Side-chain choices for a minibinder against a phage ribonucleotide reductase

This site on a ribonucleotide reductase from an unclassified Caudoviricetes phage poses a mixed chemical problem: a strand offers backbone hydrogen bonds and aromatic rings, helices present hydrophobic side chains, and loops carry several arginines. An 88-residue minibinder has to meet them with one small fold.

Target sequence: MTRSRLPERRPSIWFNTEWQGHEFAVTVGVDPASGAPLEVFANAKRGAMHSTIADAAVVISVALQHGATIPELRRSLLLELTFDGTEVPASPIGAILKAVEEGLARLATGEAI

Starting binder: QDPYNIYIKLQKDGTVSLGVAEPPEKEFEPPSKVEIKKTISPKRAIELIAKELGVDEDEVRIMIANLDEGNRDLARALENVAEKIIKQ

Co-folded model of the target and the binder:
Amino acid sequence: MTRSRLPERRPSIWFNTEWQGHEFAVTVGVDPASGAPLEVFANAKRGAMHSTIADAAVVISVALQHGATIPELRRSLLLELTFDGTEVPASPIGAILKAVEEGLARLATGEAI
Amino acid sequence: QDPYNIYIKLQKDGTVSLGVAEPPEKEFEPPSKVEIKKTISPKRAIELIAKELGVDEDEVRIMIANLDEGNRDLARALENVAEKIIKQ
């Protein structure tokens, strides 16, 4: 199976998010030919989680470029419950993928105008 | 010839900033600097995308919400609309 790579020129969508007290930005690169997200970056400001979050994004990107989809990647990732019963990601990979879903939803709904 | 990638930034205040940056030199490298060119509301962005695609705004909202599954028409429209706005 051949790896699909993004062309050098592609649209990217950028979101801020937070996970376990770590703020980071997620950038999603979209392949204009297929319309599929094939690339994810994650940037945390600093600290030990910077490398973990960045490496999680690289793993996600490689998987996407080998034909995985974001829903498929999310299906089996671990969740944990917050104090109010809400499910949240238990891992940096899950946090990044949830940030993509939430960012797209925020962009889709925007502000009520 | 424009070597820059187009970035669509959803700001914390809900506005959408459109910017450009040079393509990264290495795979999996974030852009070194994104230069913001324009800031618009999400509603305005959706209006322009709907006009570009010839569909209702509600359909655009559904397409954006499902972009994680891929949508060729939306991906092309995002690039085209953002590029037009940046060039104004």
């Amino acid at each position: 199976m051949t790896r699909s790579r993004l062309p050098e020129r592609r649209p990217s969508i950028w979101f801020n998010t937070e996970w376990q007290g770590h703020e980071f930005a997620v950038t999603v690169g979209v392949d204009p030919a297929s319309g599929a997200p094939l690339e994810v970056f994650a940037n945390a400001k600093r600290g030990a989680m910077h490398s973990t979050i960045a490496d999680a994004a690289v793993v996600i990107s490689v998987a996407l470029q080998h034909g995985a989809t974001i829903p498929e990647l999310r299906r089996s990732l671990l969740l944990e419950l917050t104090f109010d019963g809400t499910e949240v990601p238990a891992s940096p990979i899950g946090a990044i993928l949830k940030a993509v879903e939430e960012g797209l939803a925020r962009l889709a709904t925007g502000e009520a105008i | 010839q424009d070597p820059y990638n187009i970035y669509i930034k959803l700001q914390k205040d809900g506005t959408v900033s459109l910017g450009v940056a040079e393509p990264p030199e290495k795979e999996f490298e974030p852009p070194s600097k994104v230069e913001i060119k324009k800031t618009i509301s999400p509603k305005r962005a959706i209006e322009l995308i709907a006009k570009e695609l010839g569909v209702d705004e509600d359909e655009v909202r559904i397409m954006i919400a499902n972009l994680d599954e891929g949508n060729r028409d939306l991906a092309r429209a995002l690039e085209n609309v953002a590029e037009k706005i940046i060039k104004q």

All structures here are predicted, and every binding outcome is computed from them rather than measured. Each step modifies the parent, the best design so far, which is replaced only when a variant improves on it. Substituted residues always belong to the binder, and their contact partners to the target.

1. Q: Isoleucine 6 and leucine 10 both change to tyrosine. Their backbones pair with target Ser12 and Trp14, respectively, and Leu10 rests against Arg106 and Leu107. Is any binding penalty predicted?

A: Yes, a penalty is predicted. The variant cannot be placed reliably on the target. One or both rings may crowd the paired strands.

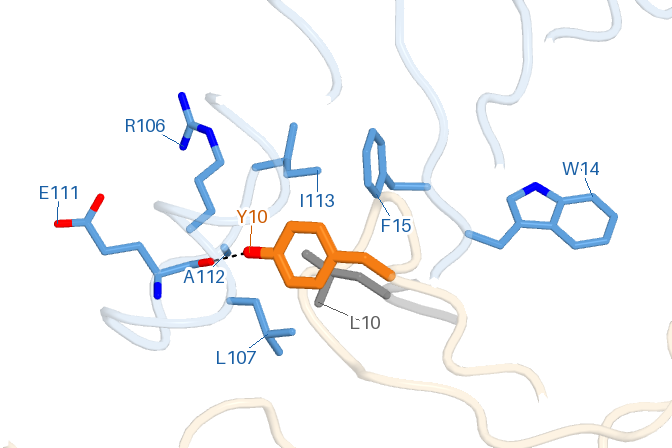
Leucine 10 to tyrosine near target Trp14, Arg106 and Leu107, with the old side chain gray, the new one orange and target residues blue. These views use one predicted model apiece and draw its polar contacts as dashes; only those that persist from model to model count as bonds in the text.

2. Q: Arginine 61, in the second helix, lies against target Ala108 and hydrogen-bonds to its backbone. Weaker or stronger: the binder with arginine 61 to methionine?

A: Weaker, by prediction, with no dependable pose. Methionine's side chain cannot donate that hydrogen bond, which may account for the loss.

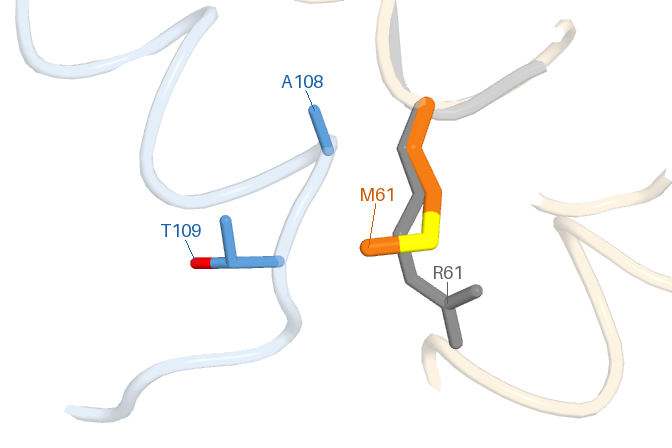
Arginine 61 to methionine beside target Ala108 and Thr109.

3. Q: Leucine 10 to phenylalanine comes with glycine 19 to serine. Leu10 touches target Trp14, Arg106 and Leu107, while Gly19, in the second strand, has no steady partner. Is binding expected to be poorer than the parent's?

A: Yes, weaker binding is predicted, and the bound arrangement is uncertain. A ring at position 10 is again suspect, though the serine could contribute.

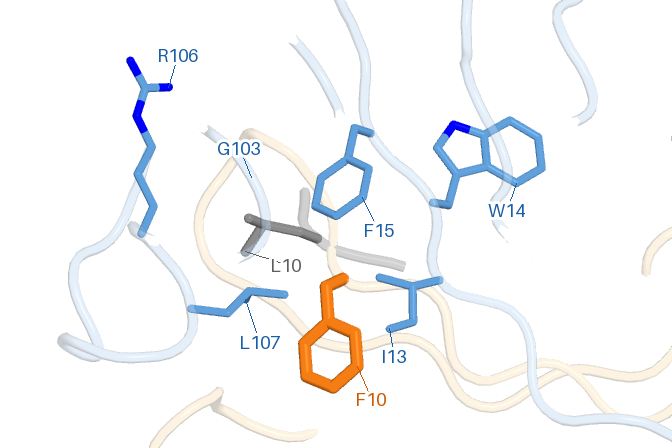
Leucine 10 to phenylalanine among target Trp14, Phe15, Arg106 and Leu107.

4. Q: The loop residue Asp2 makes a backbone hydrogen bond to target Arg9, and Tyr7, in the first strand, covers Ser12 and Thr27. Do aspartate 2 to leucine and tyrosine 7 to methionine do anything to binding?

A: Yes, they strengthen predicted binding, and both are carried forward. Leu2 only grazes Arg9, Met7 keeps Ser12, and binder Pro30 and Pro31 gain contact with target Phe41. The binder may settle more comfortably, but neither substitution can be credited alone.

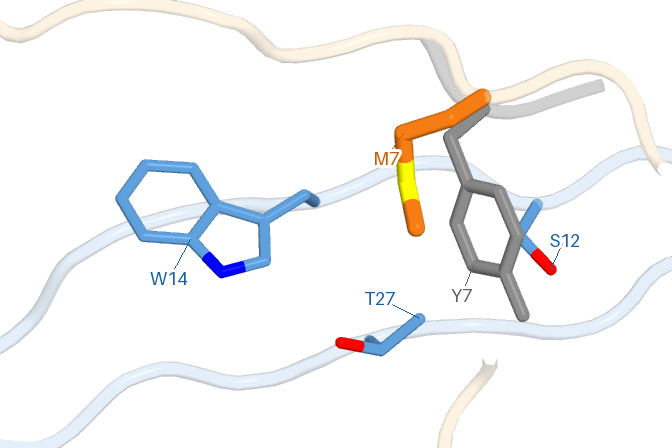
Tyrosine 7 to methionine near target Ser12, Trp14 and Thr27.

5. Q: Pro31 meets target Phe41 from a loop, and Leu67 meets Leu104 from the second helix. Do proline 31 to glutamine and leucine 67 to valine disrupt association?

A: Yes, modelled association is severely disrupted, and no reliable complex emerges. Glutamine may loosen the loop, while the shorter valine may fit Leu104 poorly.

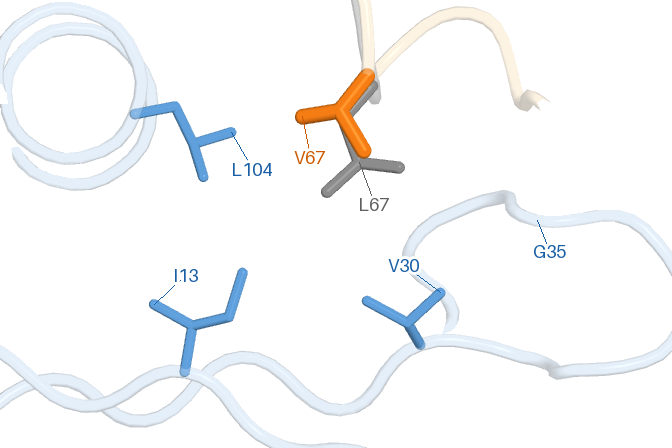
Leucine 67 to valine near target Ile13, Val30 and Leu104.

6. Q: In the binder's loops, Asp13 brushes target Ala112 and Ile113, and Pro23 leans on Glu8. Any penalty from aspartate 13 to valine plus proline 23 to histidine?

A: Yes, a large predicted penalty, with the binder's placement unresolved. Aspartate and proline both often shape turns, so either substitution could distort a loop.

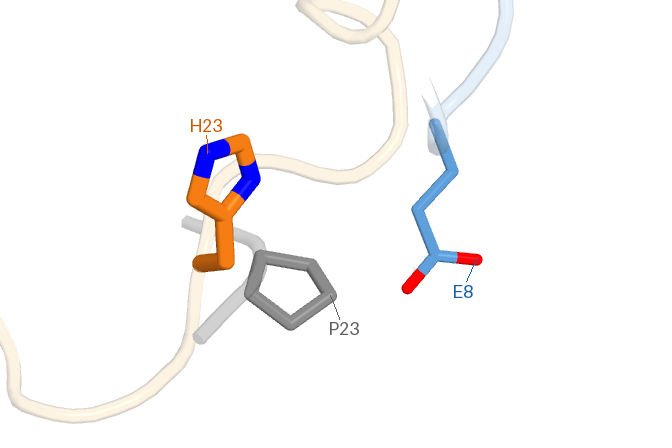
Proline 23 to histidine beside target Glu8, with the variant laid onto the parent's pose.

7. Q: This step combines glutamine 11 to aspartate, phenylalanine 28 to tyrosine and aspartate 68 to proline. Gln11 has no steady partner, Phe28 sits on target Val58, Ser61 and Val62, and Asp68 touches Ile70. Weaker or stronger?

A: Weaker, as computed, despite added contacts. Asp11 skims Arg106, Tyr28 adds a hydrogen bond to Arg3, and Pro68 also reaches Pro71, Glu101 and Leu104. Proline may strain the second helix, but the contacts themselves do not explain the loss.

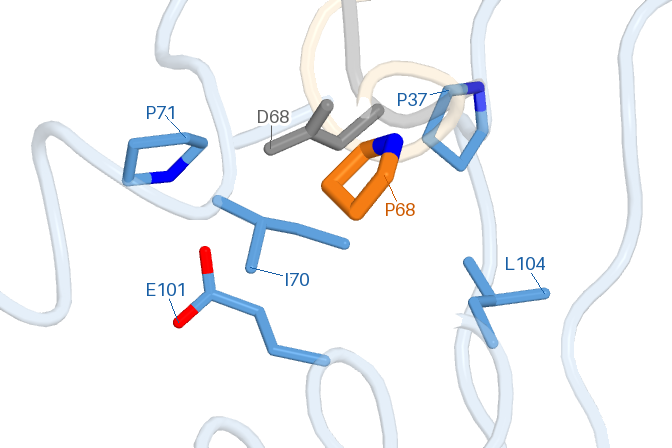
Aspartate 68 to proline near target Ile70, Pro71, Glu101 and Leu104.

8. Q: In this parent, Leu10 pairs with target Trp14 and nestles among Phe15, Gly103, Arg106 and Leu107. Is weaker binding expected from leucine 10 to phenylalanine alone?

A: Yes, weaker binding is predicted. Phe10 keeps the backbone pairing, Phe15 and Leu107, but trades Gly103 and Arg106 for Ile113. Together with steps 1 and 3, this suggests that the pocket fits a branched aliphatic side chain better than a flat ring.

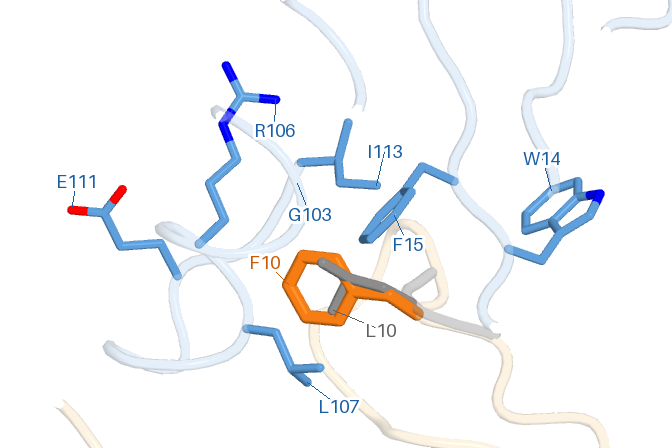
Leucine 10 to phenylalanine among target Phe15, Gly103, Arg106, Leu107 and Ile113.

9. Q: Ile64, in the second helix, contacts target Leu107 and Ala108, and Glu79, in the third, contacts Pro11. Do isoleucine 64 to leucine and glutamate 79 to lysine affect binding at all?

A: Yes, they weaken it in the prediction. Leu64 retains both partners, whereas Lys79 loses Pro11. Reversing a charge near the target's arginine-rich loop is a plausible cause, though it is not tested separately.

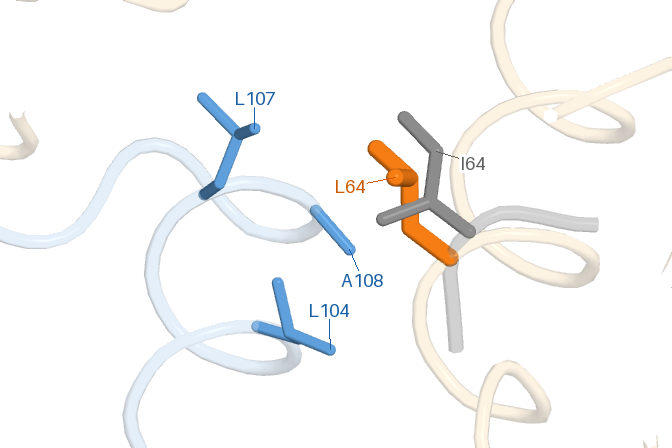
Isoleucine 64 to leucine beside target Leu104, Leu107 and Ala108.

10. Q: Arg72, in the third helix, lies along target Ala33 and Ser34. Does arginine 72 to glycine disrupt association?

A: Yes, predicted association suffers. Gly72 and binder Asn71 form backbone hydrogen bonds with Ser34, but Asn71 loses its bond to target Gly35. The new bonds apparently fail to repay the lost side-chain packing, and glycine may also fray the helix.

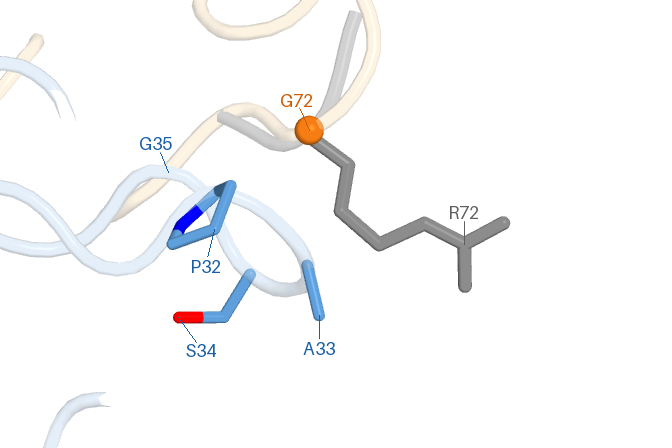
Arginine 72 to glycine beside target Ala33, Ser34 and Gly35.

11. Q: Leu2 grazes target Arg9, Arg61 rests on Ala108, and Ala75, in the third helix, just reaches Val30 and Gly35. Any penalty from leucine 2 to valine, arginine 61 to lysine and alanine 75 to leucine?

A: Yes, a heavy one is computed, leaving no trustworthy pose. Leu75 may be too bulky, or lysine may imitate arginine poorly despite sharing its charge; the three effects cannot be separated.

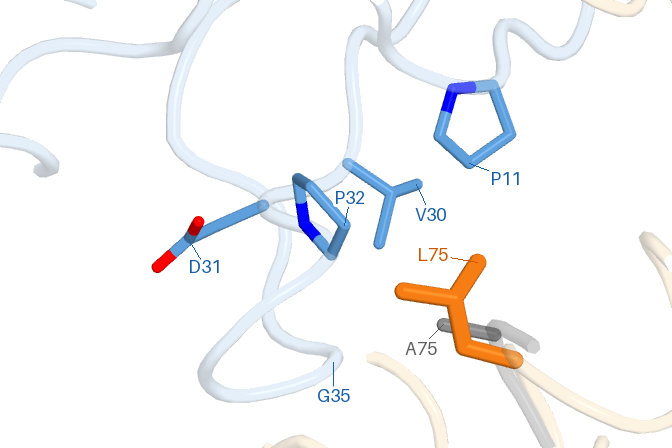
Alanine 75 to leucine near target Pro11, Val30 and Gly35.

12. Q: Ala45, in the first helix, makes no lasting contact with the target. Weaker or stronger: the binder with alanine 45 to phenylalanine?

A: Stronger, by prediction, and Phe45 joins the parent. It has no steady target partner here either, so contacts do not explain the gain. The ring might improve packing within the binder.

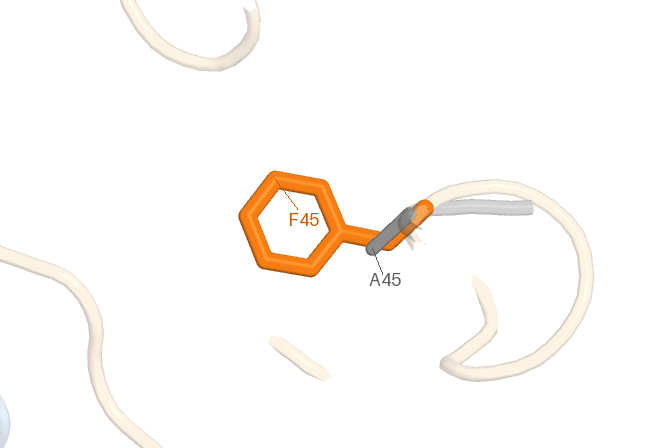
Alanine 45 to phenylalanine, with no target residue close enough to be drawn.

13. Q: The loop residue Asp13 now only skims target Ala112. Is the aspartate 13 to isoleucine variant expected to bind less well than the parent?

A: Yes, far weaker binding is predicted, with no well-defined complex. As in step 6, a beta-branched hydrophobic residue replaces aspartate. With so little target contact to lose, the likely damage is to the turn after the first strand.

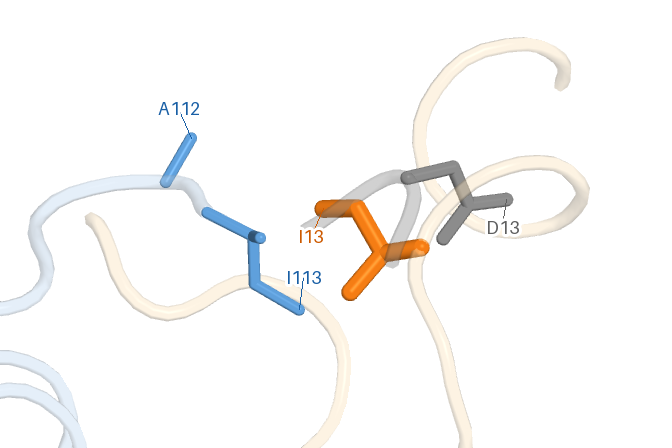
Aspartate 13 to isoleucine beside target Ala112 and Ile113.

14. Q: Glu27 forms salt bridges with target Arg3 and Arg5, Phe28 covers Val58, Ser61 and Val62, and Pro42 touches Gly110. Do glutamate 27 to proline, phenylalanine 28 to tyrosine and proline 42 to alanine do anything to binding?

A: Not really; the prediction is neutral, and the parent stays. Pro27 loses the salt bridges, Tyr28 adds a hydrogen bond to Arg3, and Ala42 keeps Gly110. Binder Glu83 also gains a salt bridge with target Arg9, so gains and losses may cancel.

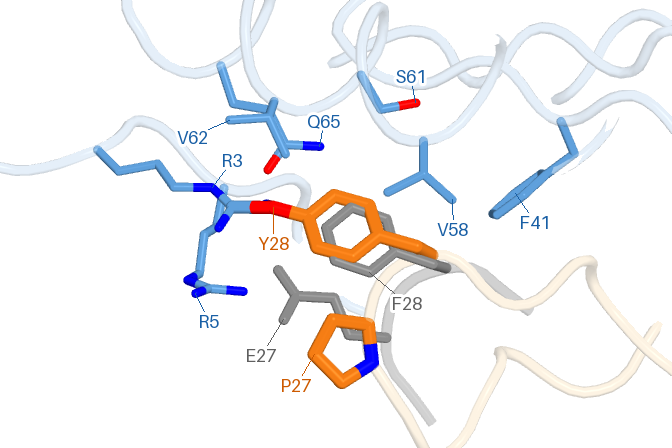
Phenylalanine 28 to tyrosine and glutamate 27 to proline near target Arg3, Arg5, Val58 and Val62.

15. Q: Lys12, in a loop, touches target Asn16 and Ile113, pairs with the Ile113 backbone and forms a salt bridge with Glu23. Does lysine 12 to phenylalanine disrupt association?

A: No, modelled association is essentially unaffected, and the substitution is not kept. Phe12 preserves everything except the salt bridge, which may be worth little or be offset by the ring's packing.

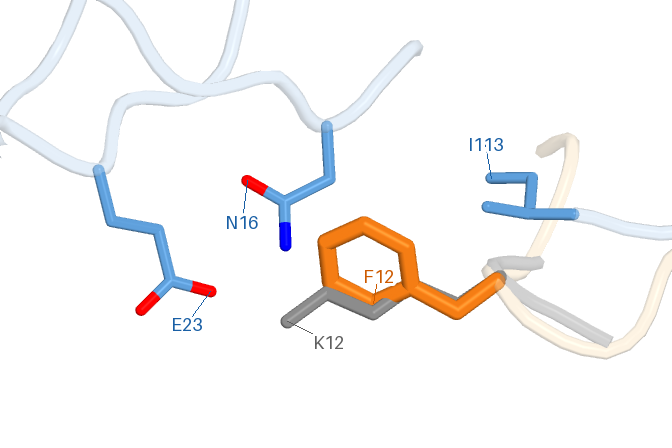
Lysine 12 to phenylalanine near target Asn16, Glu23 and Ile113.

16. Q: Pro24 contacts target Arg10, Pro42 contacts Gly110, and Ile64 contacts Leu107 and Ala108. Any penalty from proline 24 to serine, proline 42 to leucine and isoleucine 64 to leucine?

A: None is predicted, and no bonus either, so the parent stands. Ser24 lets go of Arg10, Leu42 adds Leu107, and Leu64 keeps both partners. Leucine seems acceptable at position 64, although compensation among the three is possible.

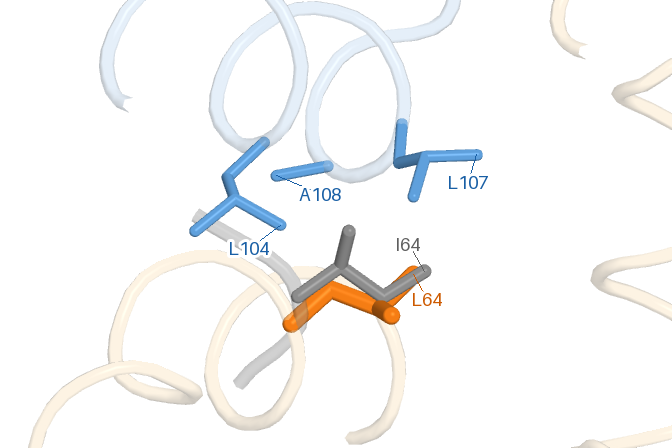
Isoleucine 64 to leucine against target Leu104, Leu107 and Ala108.

17. Q: Leu67 presses on target Leu104, while the loop residue Gly70 lightly touches Ser34, Gly35 and Ala36. Weaker or stronger: the binder with leucine 67 to glutamine and glycine 70 to tyrosine?

A: Far weaker, as modelled. Gln67 meets Pro71 and Leu104, and Tyr70 covers Gly35, Ala36 and Pro37, but binder Leu10 loses target Phe15 and Leu107, and binder Asp68 loses target Ile70. A polar amide on a hydrophobic patch, or a ring in a tight loop, may shift the whole binder.

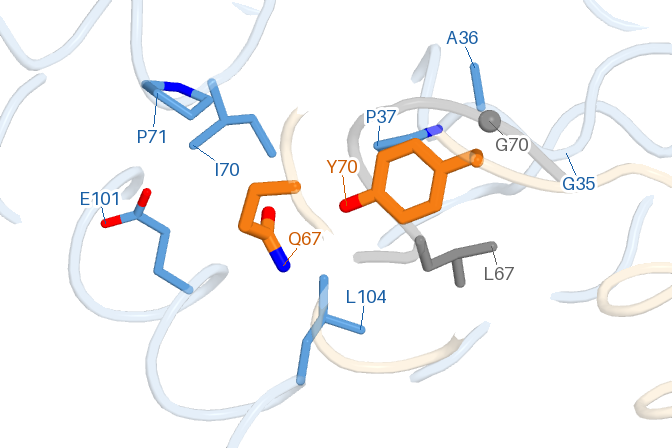
Leucine 67 to glutamine and glycine 70 to tyrosine near target Gly35, Pro37, Pro71 and Leu104, with the parent laid onto the new pose.

18. Q: This step combines lysine 9 to tyrosine, glutamine 11 to glycine and proline 42 to alanine. In the first strand, Lys9 lies on target Trp14 and Gln11 brushes Arg106; Pro42 meets Gly110. Is poorer binding expected?

A: No, better binding is predicted, and all three are carried forward. Tyr9 contacts Trp14 and Phe15 and hydrogen-bonds to Asn16, while Gly11 and Ala42 keep the old partners. Binder Leu10 gains target Ile13 and Gly103, and exchanges its packing against Arg106 for a backbone hydrogen bond. Tyrosine plausibly suits this partly aromatic, partly polar surface, but its share is not isolated.

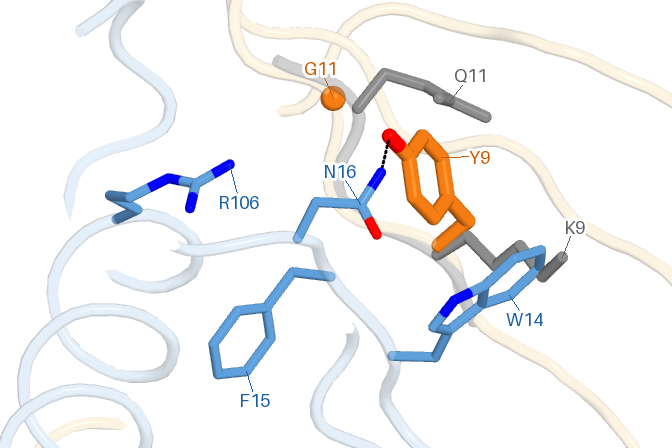
Lysine 9 to tyrosine and glutamine 11 to glycine near target Trp14, Phe15, Asn16 and Arg106.

19. Q: In the new parent, Lys12 rests against target Ile113 and pairs with its backbone. Does lysine 12 to phenylalanine disrupt association in this setting?

A: No, predicted association is about the same, and lysine stays. Phe12 keeps both interactions and adds Asn16 and Arg106. As in step 15, the backbone bond may matter more than the side chain.

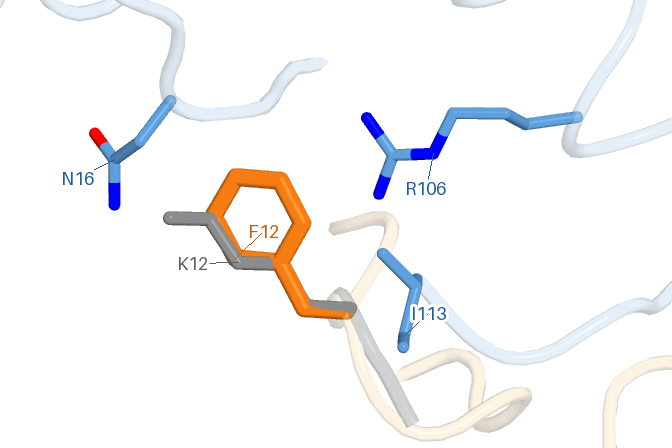
Lysine 12 to phenylalanine near target Asn16, Arg106 and Ile113.

The best design is the variant from step 18, predicted to bind far better than the start and modelled with a confident interface. It carries Leu2, Met7, Tyr9, Gly11, Ala42 and Phe45.

Its sequence: QLPYNIMIYLGKDGTVSLGVAEPPEKEFEPPSKVEIKKTISAKRFIELIAKELGVDEDEVRIMIANLDEGNRDLARALENVAEKIIKQ

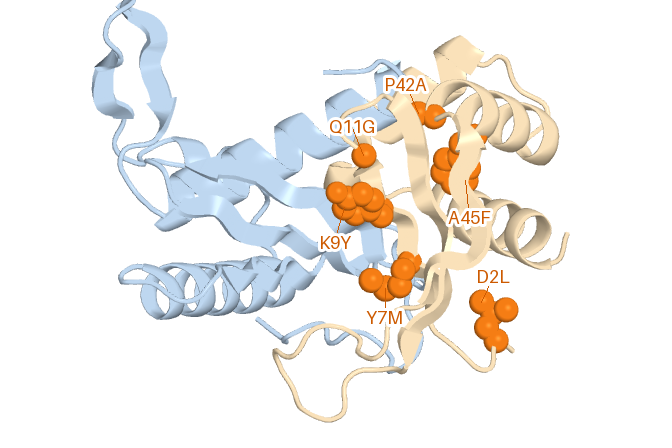
The whole final complex, with the target pale blue, the binder pale orange and side chains that differ from the start as orange spheres.

The predictions favor a binder strand whose positions 6, 8 and 10 pair with the backbone of target Ser12 and Trp14. Leucine suits position 10, between the target's strand and helix. Flexible methionine at 7 and hydrogen-bonding tyrosine at 9 each belong to a favorable combination.

Around that strand, the favored design sets hydrophobic Ile64 and Leu67 against target Leu104, Leu107 and Ala108. Phenylalanine helps at 45, and in the final model it reaches target Leu107. Binder Phe28 covers target Val58 and Val62, and binder Pro30 and Pro31 meet target Phe41. Arginines at 61 and 72 supply packing and hydrogen bonds to the target backbone, while aspartate at 13 probably supports a turn. Binder positions 12 and 42 appear more permissive.

The predictions argue against a ring at 10, a beta-branched hydrophobic residue at 13, methionine at 61 and glycine at 72. On the evidence of combined substitutions only, they also discourage a shorter or polar residue at 67, proline at 68, bulk at 70 or 75, and lysine at 79.